An aspartate stood out among the many aromatic and aliphatic side chains of the site on this target, a helix-turn-helix transcriptional regulator from Pediococcus. The binder was a miniprotein of 65 residues. All structures described here were generated by a model, and all effects on binding were predicted by scoring them, with nothing measured.

Target sequence: MVISQEQLGQELQNAMARQDITAKELAYRLGLKSVSTISMWTRGERQVTEARLYDLCRVLDDWRFRFKVASYIAGIDLLGDNEYQDNVLAQHNRVLKEESERKQVDPIYYDVISRGATDDEQVIMEHDKESFEEIQAEISEWVTGKEQILCKQTI

Starting binder sequence: SSREYEIRLLKFLARAIKFFAENMDDPEAVEFFKKVVEKTGGGKLPSEEELEELEKELEELEKKH

That aspartate, Asp128, formed a salt bridge with Arg3 in the binder's first helix. Further along this helix, Leu10, Lys11 and Ala14 met the target's Phe132, Ile135 and Ile139, respectively. Binder Ile17 lay against target Phe67, Ala70 and Leu78, and the stretch from binder Lys18 to Met24 covered a patch including target Tyr54, Trp63, Arg66 and Trp142. From the second helix, Phe33 and Val37 reached target Ala70, Ile73 and Ala74. Each mutant was made from, and compared with, the best design at the time, called the parent sequence.

The V37I change, in the second helix, reduced predicted binding. Valine had rested on target Ala74, whereas the mutant could not be placed on the target with confidence. The extra carbon of isoleucine may have been awkward to accommodate, but there were no reliable new contacts to confirm this. Valine was kept.

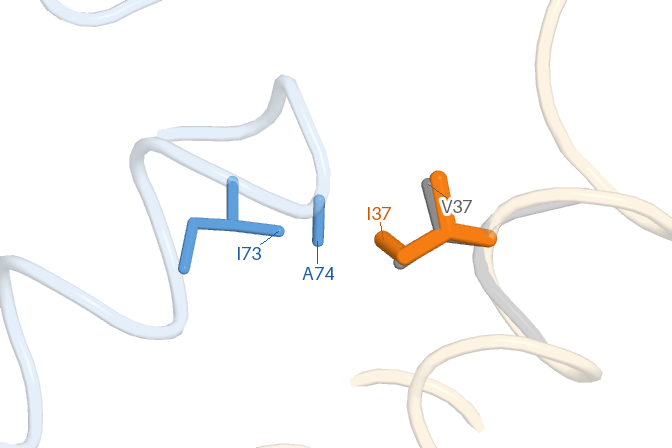
V37I near target Ile73 and Ala74, with the mutant laid onto the earlier design's pose, the old side chain in gray, the new one in orange and target residues in blue. In every panel, a dashed line is a polar contact in that particular model; the discussion ignores those that don't recur across predictions.

With E4P, near the start of the first helix, predicted binding was greatly improved. Glutamate had made no consistent contact, while proline settled against target Tyr110 and Ile113. Elsewhere, binder Lys18 and Phe20 gained contacts with target Phe67 and Ile73, and binder Glu22 formed a hydrogen bond to target Trp142. Binder Leu10, Ala14 and Ile17 lost their contacts with target Phe132, Ile139 and Leu78. Proline is often tolerated in a helix's first turn and its ring pairs well with aromatic faces, so both backbone shape and packing may have helped. This mutant became the parent sequence.

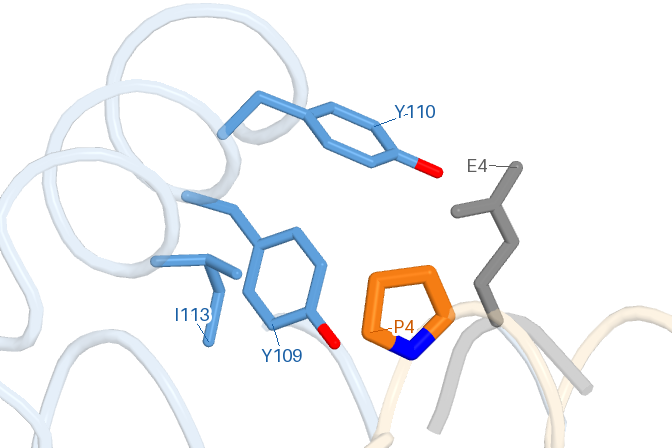
E4P with target Tyr109, Tyr110 and Ile113.

L13P, midway along the same helix, gave a mutant far inferior by the score. Leucine had only grazed target Ile76 and Leu78, yet no dependable complex emerged without it. The likely cause lay in the backbone: proline lacks the amide hydrogen needed for a mid-helix hydrogen bond, and it could have distorted the helix that carried most of the interface.

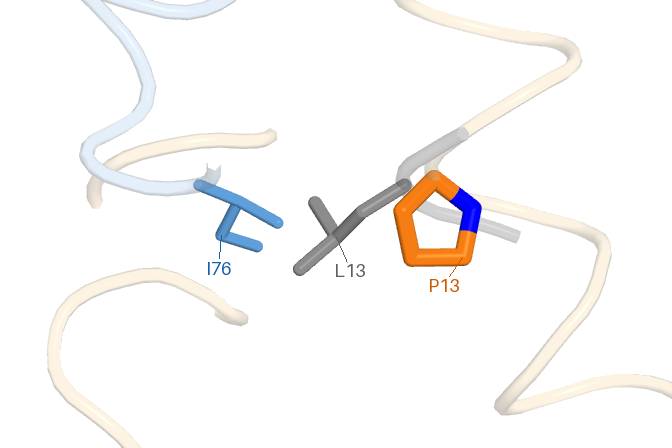
L13P beside target Ile76.

Predicted binding was sharply reduced by L10I, also in the first helix. Leucine had lightly brushed target Ile76, Leu78 and Ile135. Isoleucine packed against target Phe132, while binder Phe20 lost its contact with target Ile73. Although the two side chains are isomers, isoleucine branches next to the backbone, which may have altered how the helix sat. Leu10 stayed.

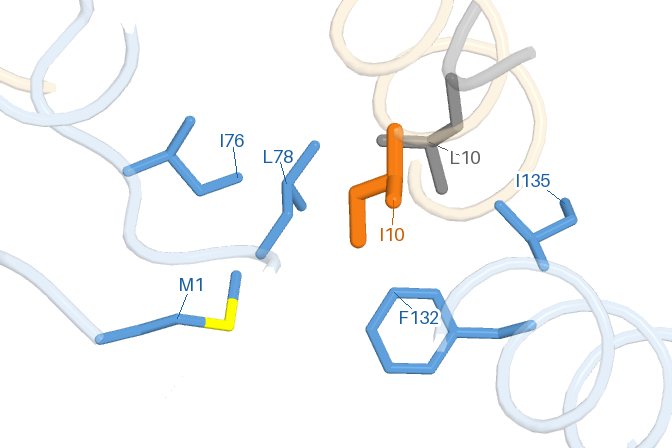
L10I among target Ile76, Leu78, Phe132 and Ile135.

A mutant combining L10F with D25I, in the loop between the helices, was far inferior by the score. In the parent sequence, Leu10 had skimmed its hydrophobic patch and Asp25 had formed a salt bridge with target Arg58. The mutant had no reliable placement. Isoleucine could not supply that charge pair, and phenylalanine may have been too bulky, but the two effects could not be separated.

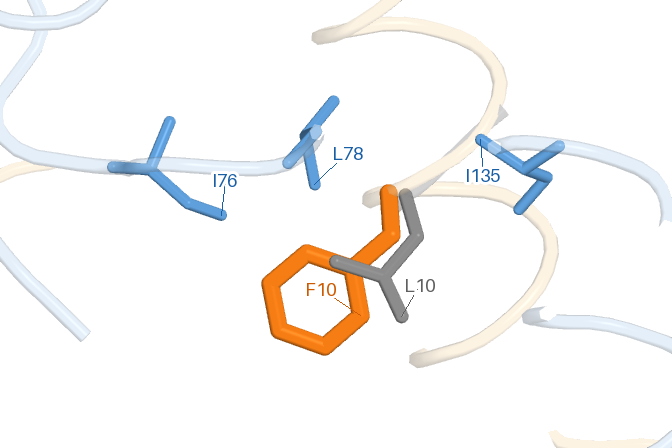
L10F laid onto the earlier design's pose, with target Ile76, Leu78 and Ile135.

V37I, now in the parent sequence carrying Pro4, reduced predicted binding. Isoleucine touched both Ile73 and Ala74 of the target, where valine had touched only Ala74. The contacts did not explain the decline, but they showed that a wider footprint need not make a better design.

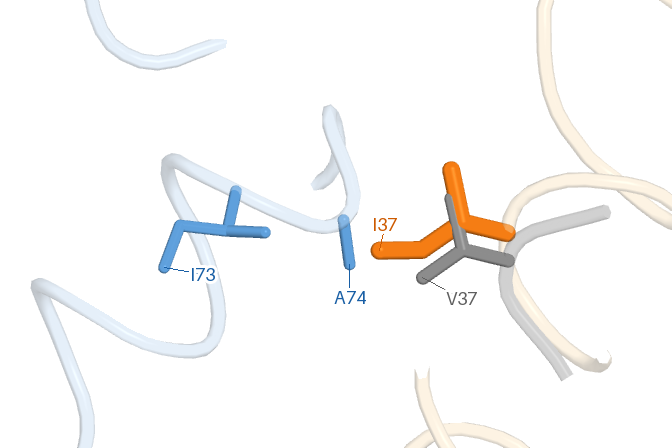
V37I with target Ile73 and Ala74.

After F33V in the second helix, predicted binding was greatly reduced. The phenylalanine ring had covered target Ala70 and Ile73, and the mutant found no convincing position on the target. An alanine on a target helix leaves room for a large partner, and valine was probably too short to fill that space. Phe33 was retained.

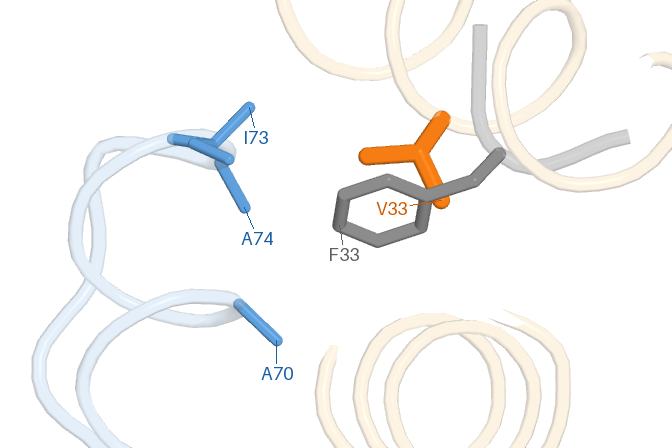
F33V facing target Ala70, Ile73 and Ala74.

The neighboring change, F32Y, improved predicted binding. Neither ring made steady contact with the target, so the interface offered no direct explanation. The added hydroxyl may have suited a partly exposed position on the binder. Tyr32 joined Pro4 in the parent sequence.

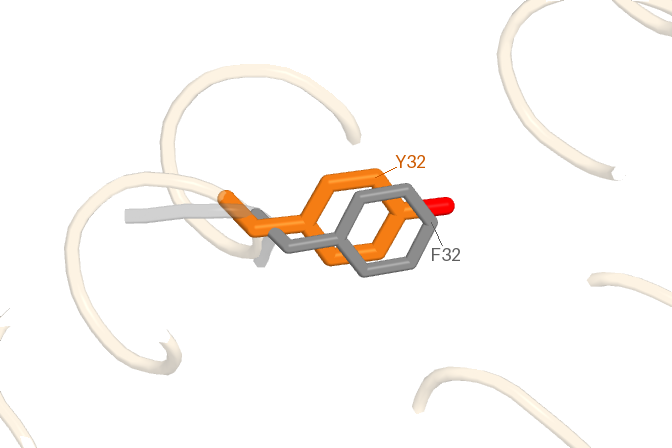
F32Y, with no target residue close enough to be drawn.

Together, I7Y and A21E in the first helix left predicted binding greatly reduced. Ile7 had lain against target Ser131, and Ala21 had sat against target Arg66, hydrogen bonding to it through the backbone. The mutant's binding mode was uncertain. Glutamate might seem a natural partner for arginine, but so close an approach may have left no room for it. The larger tyrosine could equally have been responsible, and neither change was kept.

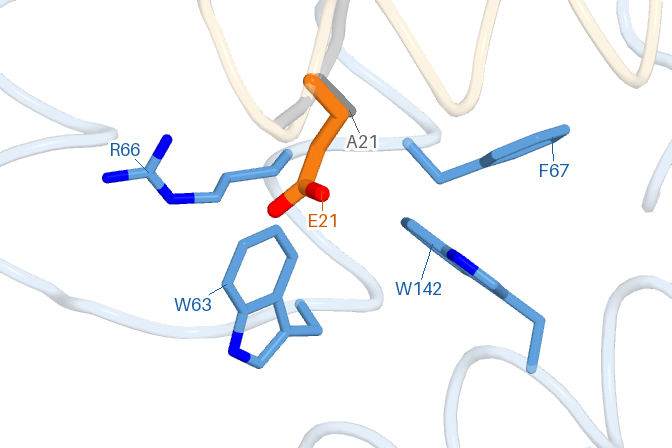
A21E laid onto the earlier design's pose, with target Trp63, Arg66, Phe67 and Trp142.

The mutant carrying L10A and F33D was far inferior by the score. Leu10 had made only glancing contacts, but Phe33 had by now spanned target Ala70, Ile73 and Ala74. No trustworthy complex was obtained. Burying aspartate against that nonpolar surface would be expected to cost energy, and losing the ring had already proved unfavorable in F33V, although shortening Leu10 may also have contributed.

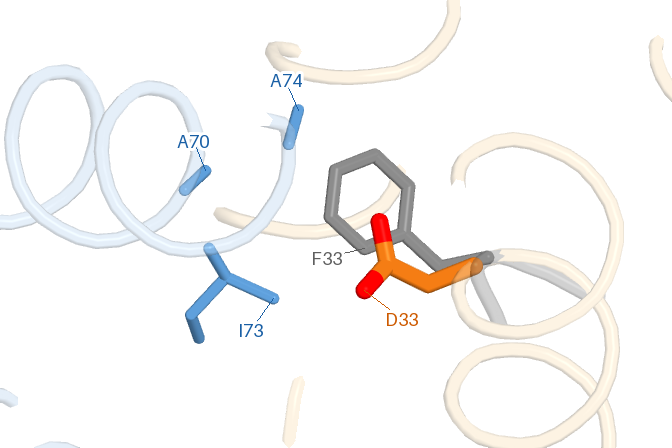
F33D laid onto the earlier design's pose, with target Ala70, Ile73 and Ala74.

K18L, in the first helix, strongly reduced predicted binding. Lysine had lain along target Phe67 and Trp142, and leucine kept both while adding Trp63. Binder Leu10 also gained target Phe132 and Ile135, and binder Arg3 made a hydrogen bond to target His127. However, binder Arg3, Pro4 and Ile7 parted from target Ile124, Tyr109 and Ser131, respectively. Lysine's slender carbon chain and terminal charge can suit aromatic faces, and replacing it seemed to reseat the helix at the expense of its amino end.

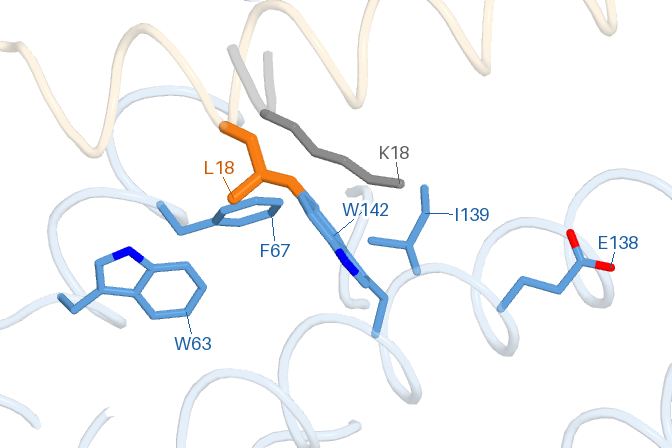
K18L with target Trp63, Phe67, Glu138, Ile139 and Trp142.

Pairing I7V with K18A gave a mutant inferior by the score. Position 7 moved from target Ser131 to Ile135, while Ala18 kept target Phe67 and Trp142 and added Trp63 and Lys146. Binder Leu10 again gained target Phe132 and Ile135, and binder Ile17 reached target Ser71. Meanwhile, binder Arg3 lost target Ile124 and its salt bridge to Asp128, and binder Pro4 lost target Tyr109. The resemblance to K18L suggested a similar shift of the helix, though the share of I7V was unknown. Ile7 and Lys18 both remained.

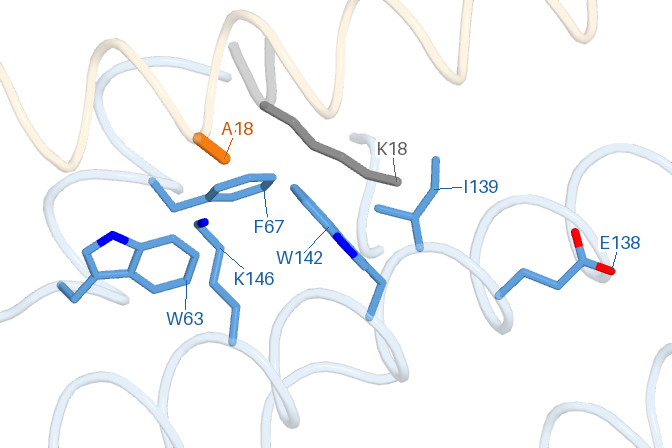
K18A with target residues including Trp63, Phe67, Trp142 and Lys146.

With P4K, predicted binding was reduced by a wide margin. Proline had rested on target Tyr109, which lysine scarcely reached. Both glutamate and lysine had now fared much worse than proline here, suggesting that the compact ring or its constrained backbone mattered more than a charge of either sign.

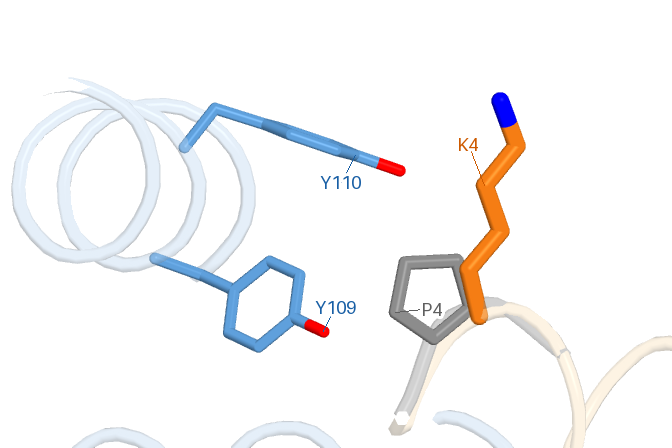
P4K beside target Tyr109 and Tyr110.

V37I, made in the parent sequence containing Pro4 and Tyr32, left predicted binding essentially unchanged. Valine already contacted target Ile73 and Ala74 in this background, and isoleucine did the same. The larger side chain had brought no advantage in any background, and Val37 was retained.

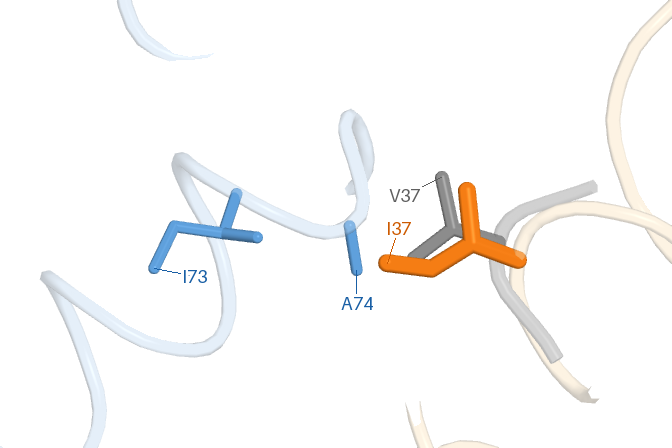
V37I alongside target Ile73 and Ala74.

The R3L mutant, altered at the start of the first helix, was inferior by the score. Arginine had stretched across target Tyr109 and Ile124 and paired its charge with Asp128, whereas leucine made only faint contact with target Tyr110. Farther away, binder Met24 and Phe33 lost target Val69 and Ala74. The position appeared to benefit from both reach and positive charge, so far as one substitution could show.

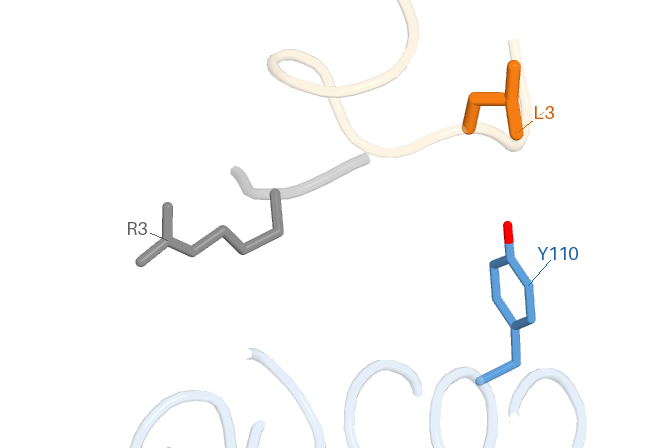
R3L near target Tyr110, with the old binder laid onto the new pose.

F20M in the first helix and K34H in the second together improved predicted binding. Methionine preserved the contacts that phenylalanine had made with target Tyr54 and Ala70. Histidine formed a hydrogen bond to target Glu50, which lysine had hardly touched. Binder Met24 and Val30 both gained contact with target Tyr54, while binder Pro4 lost target Tyr109. Flexible methionine may have let its neighbors close around Tyr54, and the hydrogen bond may have steadied the second helix, but neither change was tested alone. Both were carried forward.

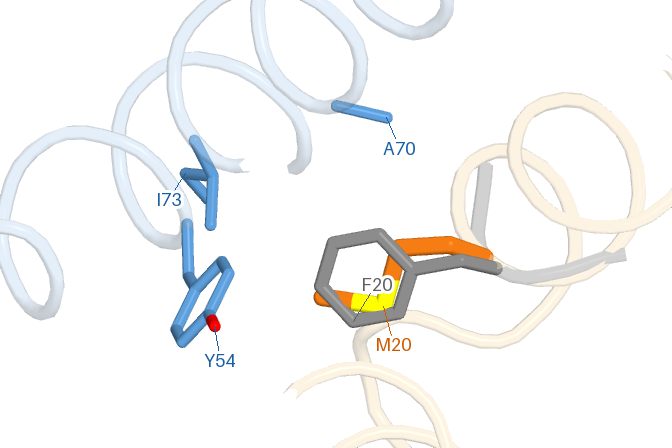
F20M with target Tyr54, Ala70 and Ile73.

The best design overall therefore carried E4P, F20M, F32Y and K34H. It was far superior to the starting binder by the score, and its interface was modelled with confidence.

Final binder sequence: SSRPYEIRLLKFLARAIKFMAENMDDPEAVEYFHKVVEKTGGGKLPSEEELEELEKELEELEKKH

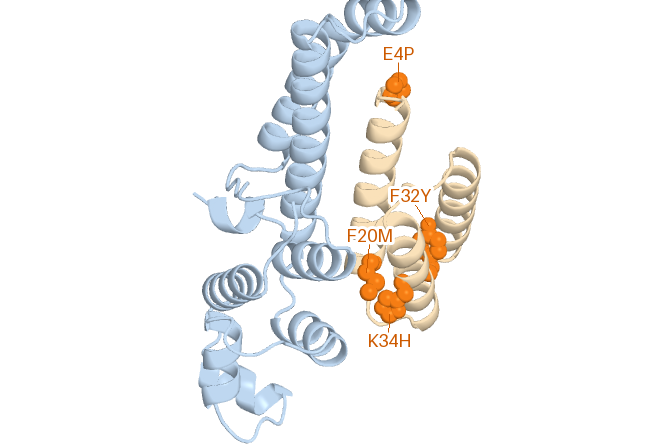
The whole final complex, with the target in pale blue, the binder in pale orange and the side chains that differ from the start as orange spheres.

The predictions favored a binder with an unbroken first helix laid across the target's hydrophobic surface and polar contacts at both ends. At one end, binder Arg3 paired with target Asp128, and proline was preferred at position 4, although its own contacts did not persist. At the other, binder Ala21 made a backbone hydrogen bond to target Arg66, and binder Glu22 engaged target Trp142 and Lys146. Between them, binder Ile17 covered target Phe67 and Ala70, and lysine was the preferred residue at position 18, against target Phe67 and Trp142. Around target Tyr54, the favored arrangement used binder Met20, Met24 and Val30, with His34 bonding to target Glu50. The target's patch of Ala70, Ile73 and Ala74 was best served by an aromatic ring at binder position 33, and valine was sufficient at 37.

The predictions disfavored proline in the middle of the first helix, isoleucine at 10, leucine at 3 or 18, a charged residue at 4 and a small one at 33. Enlarging Ala21 or removing Asp25 also looked risky, though each was tried only alongside another change. Several mutants gained local contacts and still scored worse, so a change was best judged by how the whole binder sat on the target.